Engineer: The target is a response regulator receiver domain-containing protein from Algoriphagus.

Target sequence: MKIKLLIIDDDKVSLLIAEKFLIVSGIKKIVQEILIFNKPIDALKLLFAAEDNDEMCQLWILLDINMPKISGWDFLNRVESVDLKKDVKVIMLTSSISEEDKNRAASYNSVYGYISKPLDMDKCNEIKQIILNSENGI

Starting nanobody, numbered sequentially rather than by an antibody scheme: DVQLQESGGGLVQAGGSLRLSCAASGSVDSFFSMGWWRQAPGKEREFVARIFVGGRTDLADSVKGRFTISIDSAENTLALQMNRLKPEDTAVYYCFAQLGRGYWGQGTQVTVSS

Computed backbone of the complex, before any changes:
């Protein structure tokens, strides 16, 4: 099974820093690609592309909540409103520490984790653990 | 660090029931999710059941309709009710909790005899 990791955040500096921490953490041992999106609409276009029917591919998304125009909540609602012919799983990566936001995130069928910003090496290891524990092994 | 301790394993006849418990040193309501995985001899550890904060559950196809996962906030425990047990359910069962970081228990043996 191939795993692609998408990182969606409207802050370009946060995206580059997150990508760097994740690569240094050794996440490329379990994911084959890291794709970064500073506009959530571009990630939605990739997810809804009909010609990309790789049945052997799992998509993991690190998703910021507070983004202009299309929030992380709007993104989740769109992803879950249709039958994507893709295996899509989400980890929230957000500055919110509220129990309300955590509980809301957990109510989405696609969401498997909730991690507060800023990223550090411990949190990158948490992300790897969530991905590895979502299904049986490698 | 969170400590997890499983209990309730044992030997049971096929068709029987067992209830596993997992005691946590931290509040069970603070985790994003908690769950159960199992490992049979010579096999990889496999997912059994998971419960998310707020009550959403996820079960492996092989146990749907037979196993029920729940949290008891008053007792601060995670539970797995296992009904209509089969010999293929024989394994060491591990409690898992995800706060951000994940934590594993030491496991409890379940043996289902034919």

Analyst: All structures and binding outcomes here are computed predictions, not measurements.

Engineer: What happens with R50W/G100D?

Analyst: The calculation strongly disfavors it. In the binder's CDR2, Arg50 packs against target Tyr112 and hydrogen-bonds to the backbone of target Asn133. Tryptophan keeps the packing and reaches target Ile130 and Ser134, but loses that bond. Asp100 in CDR3 finds no steady partner. Either replacement could be responsible.

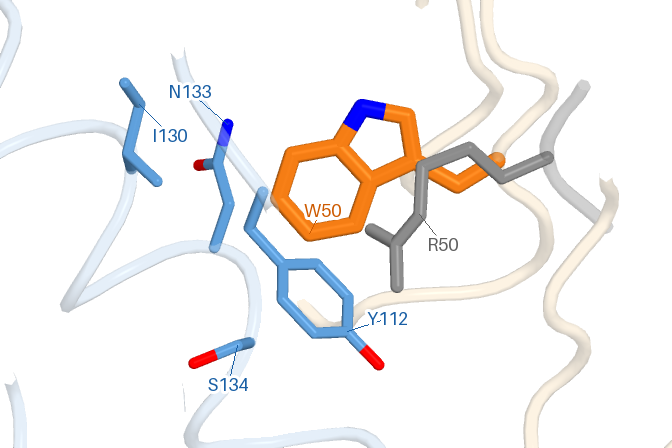
R50W near target Tyr112, Ile130, Asn133 and Ser134, with the old side chain gray, the new one orange and target residues blue. Here and below, any dashes link polar atoms that lie close in one sampled model; the text goes by what most predictions agree on, which may be fewer bonds.

Engineer: How does D58E/G102Y compare with the start?

Analyst: It is favored and becomes the incumbent. In CDR3, Tyr102 keeps glycine's backbone hydrogen bond to target Gln129 and adds a ring that lies against the helical residues Gln129, Ile130 and Asn133. In CDR2, the longer Glu58 hydrogen-bonds to target Tyr112, though it sits near the like-charged target Glu135. Their contributions cannot yet be separated.

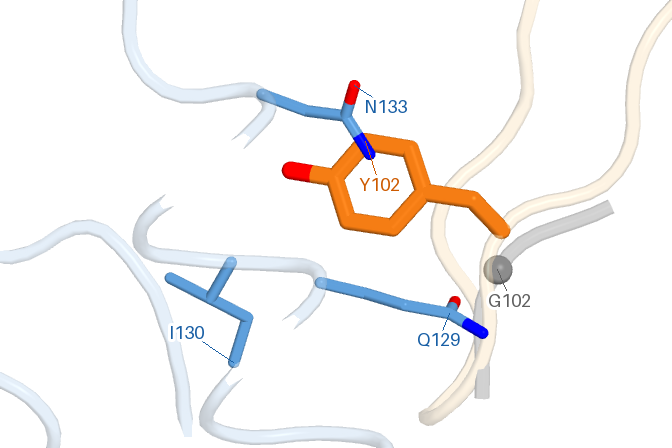
G102Y beside target Gln129, Ile130 and Asn133.

Engineer: What about R50K on that design?

Analyst: This variant is heavily disfavored. Lysine retains the charge but loses the bond to the target's Asn133 backbone and only grazes its Tyr112. That suggests arginine's reach and branched hydrogen-bonding group matter beyond its charge.

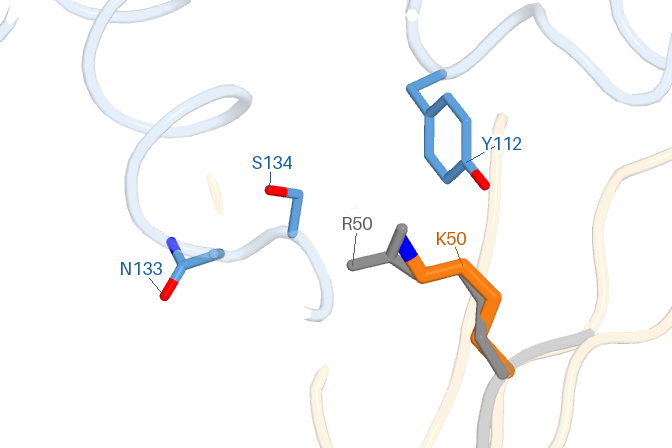
R50K with target Tyr112, Asn133 and Ser134.

Engineer: And R50Q/R56Y?

Analyst: Strongly disfavored, with no reliable placement of the binder. Besides Arg50, it removes CDR2's Arg56, which hydrogen-bonds to the target backbone at Ala106, Tyr108, Asn109 and Val111. Arginine can donate to several carbonyls at once, something tyrosine is unlikely to reproduce, although both replacements may contribute.

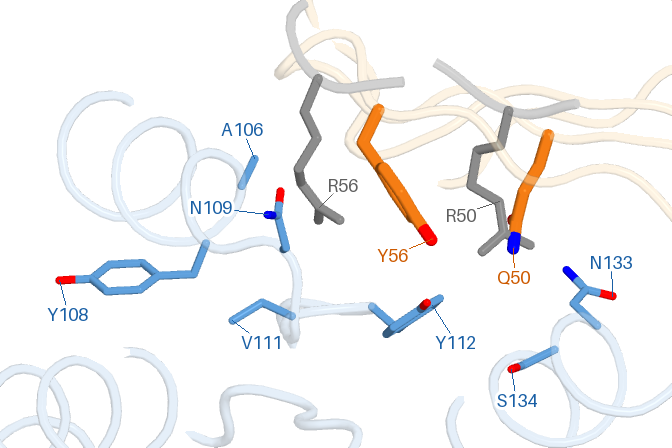
R56Y and R50Q with target Ala106, Tyr108, Asn109, Val111, Tyr112, Asn133 and Ser134.

Engineer: Does reverting with E58D change anything?

Analyst: Yes, the calculation favors it, making it the incumbent. Asp58 gives up the contacts with target Tyr112 and remains near target Glu135. However, binder Arg50 regains its packing on Tyr112 and adds a bond to the target's Ser134 backbone, while the backbone of framework Phe47 bonds to target Asn136. The shorter side chain may leave Arg50 more room. Only G102Y now differs from the start, so it earns the credit for the gain so far.

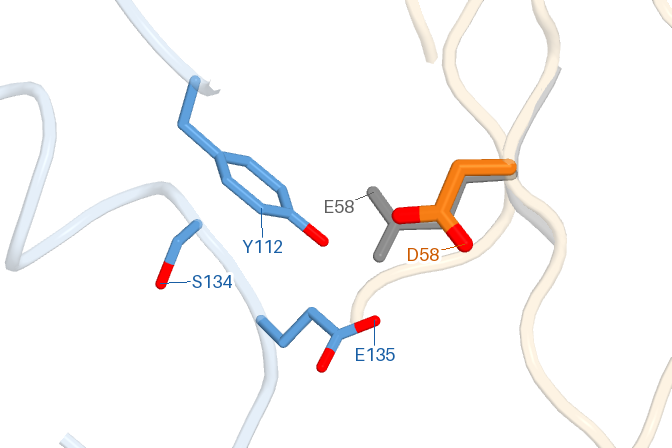
E58D near target Tyr112, Ser134 and Glu135.

Engineer: How does R101K/Y102R fare?

Analyst: It is sharply disfavored, and the model cannot settle on a pose. Binder Arg101 only brushes target Glu126, whereas Tyr102 covers target Gln129, Ile130 and Asn133. Exchanging that ring for a flexible, charged chain is the likelier cause.

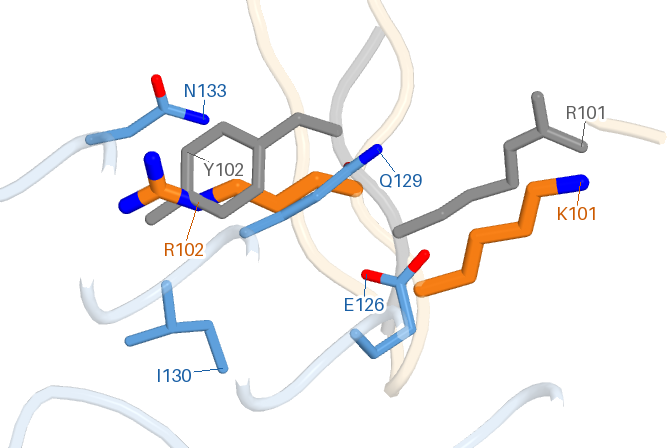
Y102R and R101K with target Glu126, Gln129, Ile130 and Asn133.

Engineer: What does F32T/R50L do?

Analyst: The calculation disfavors it by a wide margin. Phe32 in CDR1 rests against target Lys102, Ala106, Tyr112, Gly113 and Tyr114, while the small, polar threonine holds no lasting contact. Leucine cannot make Arg50's side-chain hydrogen bonds. The binder adopts a different pose, with Leu50 against target Phe21.

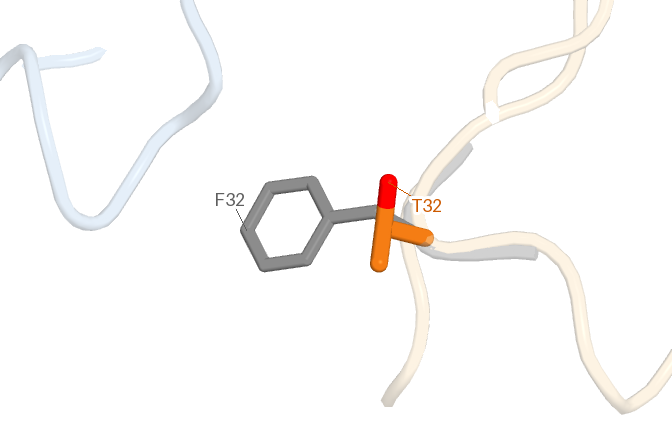
F32T, with the earlier binder laid onto the new pose and no target residue near enough to draw.

Engineer: And the aromatic pair R50Y/F52W?

Analyst: Also strongly disfavored, leaving no trustworthy pose. In the incumbent, CDR2's Arg50 and Phe52 both lean on target Tyr112. Two bulky rings may crowd that spot, and tyrosine probably cannot replace arginine's bonds to the target backbone.

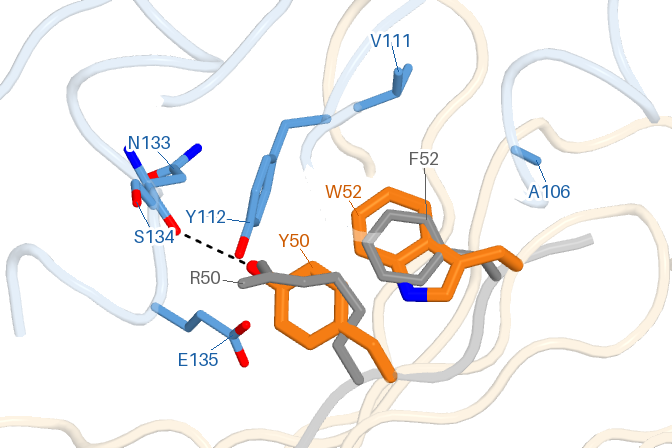
R50Y and F52W with target Ala106, Val111, Tyr112, Asn133, Ser134 and Glu135.

Engineer: Where does R50H/G100N land?

Analyst: It is heavily disfavored against the incumbent. His50 still touches target Tyr112 but loses the bonds to the target's Asn133 and Ser134 backbone, plausibly because it is too short. Framework Trp37 and Trp104 also lose contacts. Asn100, like glycine, merely skims target Glu126, so suspicion falls on the histidine.

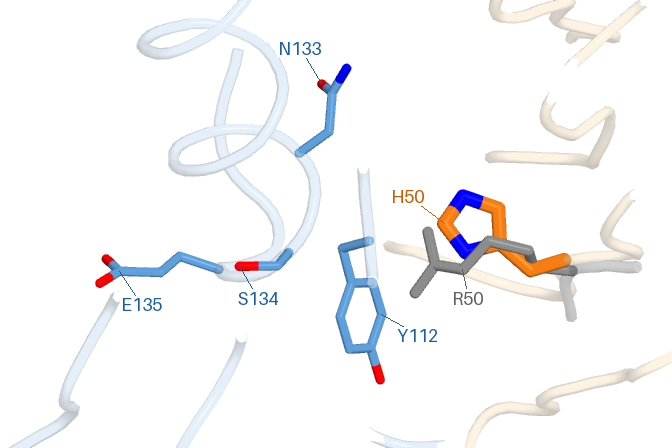
R50H beside target Tyr112, Asn133, Ser134 and Glu135.

Engineer: What about G100R/Y102F?

Analyst: The calculation is essentially indifferent, so the incumbent stays. Binder Phe102 covers the same target Gln129, Ile130 and Asn133 as tyrosine, suggesting that the ring matters more than the hydroxyl. Arg100 hardly meets target Glu126 and forms no salt bridge despite their opposite charges.

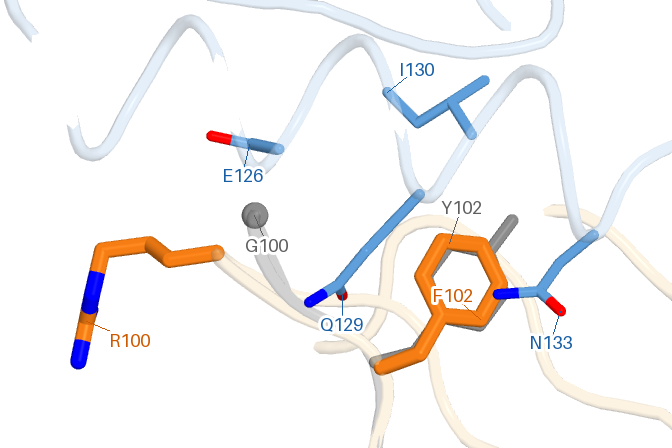
Y102F and G100R with target Glu126, Gln129, Ile130 and Asn133.

Engineer: How is F32Y/F52I judged?

Analyst: It is strongly disfavored, with no dependable binding arrangement. Both of the binder's original phenylalanines contact target Tyr112. Adding a hydroxyl to one ring and swapping the other for a branched aliphatic chain may spoil that fit, but the effects cannot be separated.

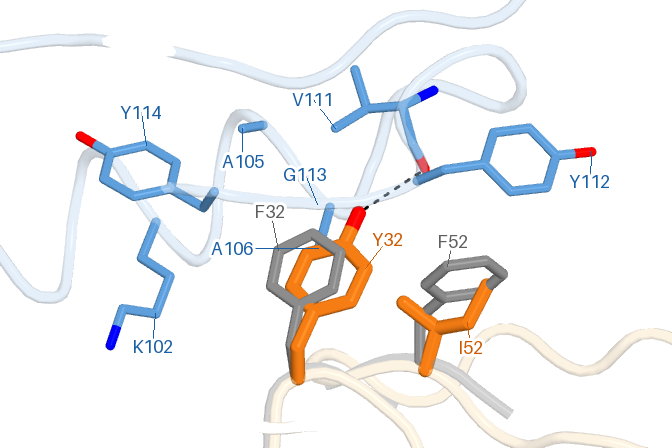
F32Y and F52I with target Lys102, Ala105, Ala106, Val111, Tyr112, Gly113 and Tyr114.

Engineer: And R50T alone?

Analyst: The calculation disfavors it steeply. Thr50 has no stable contact where arginine spanned target Tyr112, Asn133 and Ser134, and binder Phe47 loses its hold on target Glu135 and Asn136. As with lysine, the inference is that this position needs arginine's length and hydrogen-bonding geometry together.

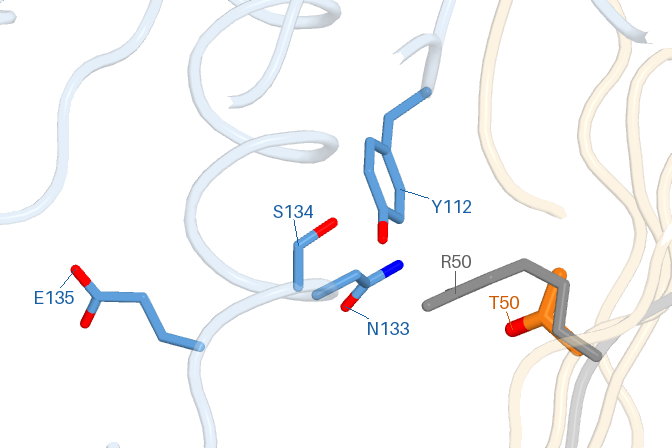
R50T with target Tyr112, Asn133, Ser134 and Glu135.

Engineer: What comes of G100D/Y102Q?

Analyst: A strongly disfavored variant. Asp100 gains hydrogen bonds to target Ser116 and touches target Lys123, but Gln102 trades the ring's broad helix contact for target Glu126 alone. Binder Arg50 also loses its bond to target Asn133. The new polar contacts apparently cannot make up for those losses.

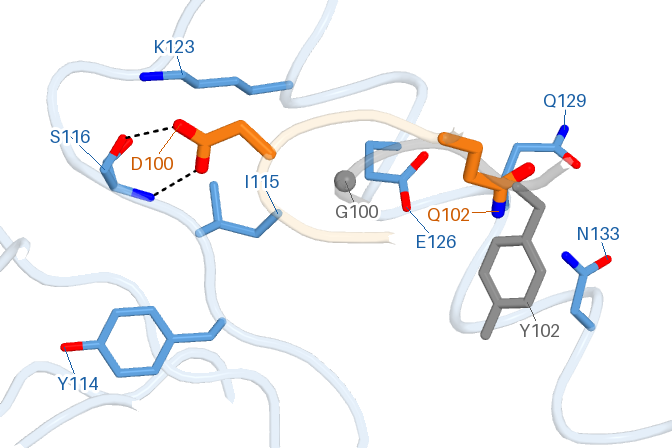
Y102Q and G100D with target Tyr114, Ile115, Ser116, Lys123, Glu126, Gln129 and Asn133.

Engineer: How about V53L/G100N?

Analyst: This one is favored by the calculation, and both replacements enter the incumbent. In CDR2, Val53 touches only target Asn103, while the longer leucine also reaches target Lys102, whose hydrocarbon stem can suit a nonpolar partner. Asn100 still makes only glancing contact with target Glu126. Leucine is the more visible explanation, but neither replacement is isolated.

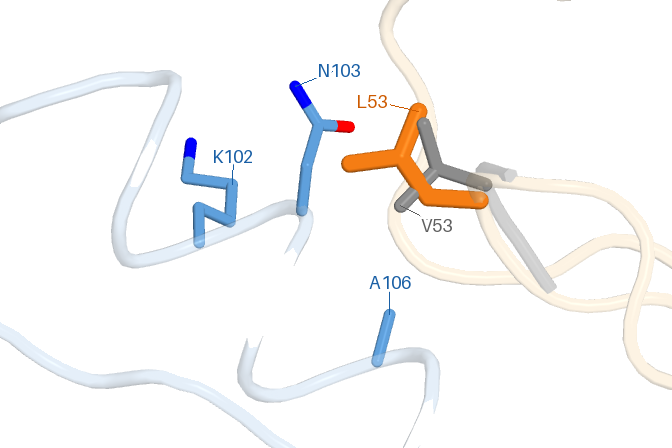
V53L beside target Lys102, Asn103 and Ala106.

Engineer: What does F32V/Y102M do from there?

Analyst: It is heavily disfavored, and no convincing pose emerges. The binder loses one ring against target Lys102, Ala106 and the Val111 to Tyr114 stretch, and another against the helix bearing Ile130. Both new side chains are hydrophobic, so size and flat shape probably matter at one or both sites.

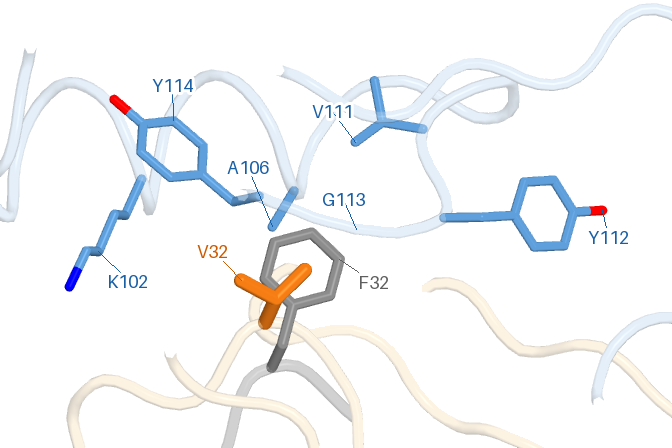
F32V with target Lys102, Ala106, Val111, Tyr112, Gly113 and Tyr114.

Engineer: And F32T/R56L?

Analyst: The calculation strongly disfavors it, again without a reliable pose. Threonine lacks the broad face of binder Phe32, and leucine's side chain cannot hydrogen-bond to the target backbone around Tyr108 as Arg56 does. Either loss might be enough.

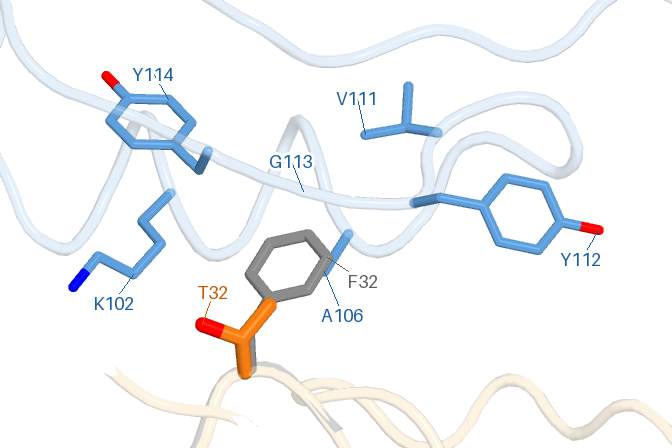
F32T, with the variant laid onto the earlier pose, beside target Lys102, Ala106, Val111, Tyr112, Gly113 and Tyr114.

Engineer: What is the verdict on F32Y/D58Q?

Analyst: Sharply disfavored. Binder Tyr32 gains a hydrogen bond to the target's Val111 backbone but stops packing against Val111 and Lys102, while Gln58 bonds to target Tyr112. Framework contacts slide from target Asn133, Glu135 and Asn136 toward Gly137 and Ile138. The added bonds may come at the cost of overall fit.

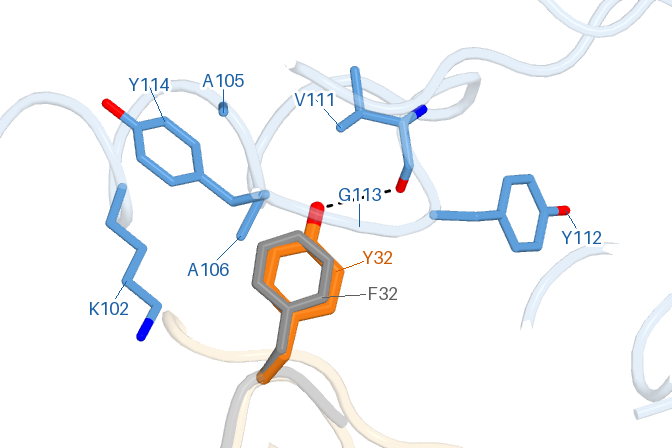
F32Y with target Lys102, Ala105, Ala106, Val111, Tyr112, Gly113 and Tyr114.

Engineer: How does L99D do?

Analyst: It is disfavored by a large margin. CDR3's Leu99 has little target contact, and aspartate creates a salt bridge with target Lys102. Yet binder Gln98 loses its bond to the target's Tyr112 backbone, and the backbone of binder Tyr102 switches from target Gln129 to Glu126. The salt bridge may pull the loop out of position.

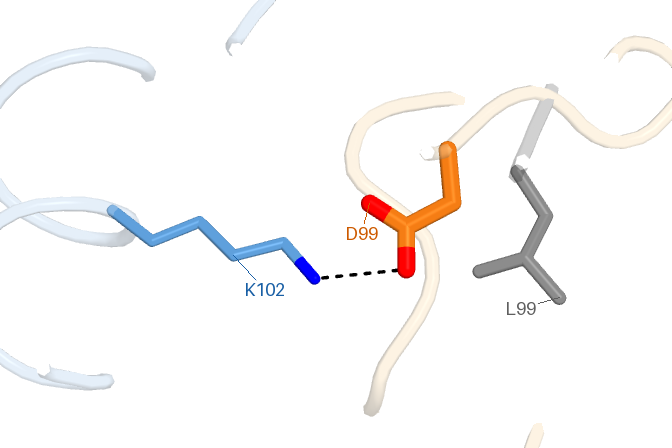
L99D beside target Lys102.

Engineer: Which design is best overall?

Analyst: The one carrying V53L/G100N/G102Y. The calculation strongly favors it over the start and models its interface with confidence.

Final sequence: DVQLQESGGGLVQAGGSLRLSCAASGSVDSFFSMGWWRQAPGKEREFVARIFLGGRTDLADSVKGRFTISIDSAENTLALQMNRLKPEDTAVYYCFAQLNRYYWGQGTQVTVSS

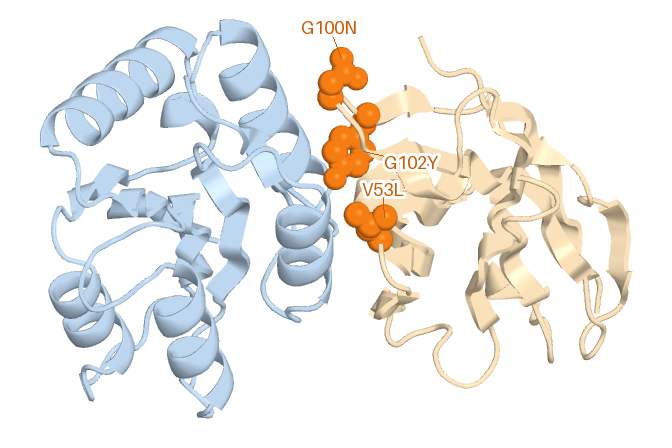
The final complex, with the target pale blue, the binder pale orange and side chains that differ from the start as orange spheres.

Engineer: What does this target want from a binder?

Analyst: The predictions favor arginines against its exposed backbone and aromatic rings against its surface. Binder Arg50, bonding to target Asn133 and Ser134, has the firmest support, since even lysine is disfavored. Arg56 appears to play a similar role from target Ala106 to Val111, and Phe32 and Phe52 pack around target Tyr112, though these three are only changed alongside other positions.

At binder position 102, the predictions favor tyrosine, with phenylalanine apparently comparable, over target Gln129, Ile130 and Asn133. Leu53 suits target Lys102 and Asn103, and aspartate is preferred to glutamate at binder position 58. Binder Gln98 bonds to target Tyr112, and framework Trp37, Phe47 and Trp104 support the target's C-terminal end.

Binder position 100 seems tolerant, although both variants with aspartate there are disfavored. The predictions argue against replacing the two CDR2 arginines, removing the contacting rings, placing aspartate at binder position 99, or adding a polar contact that displaces existing ones.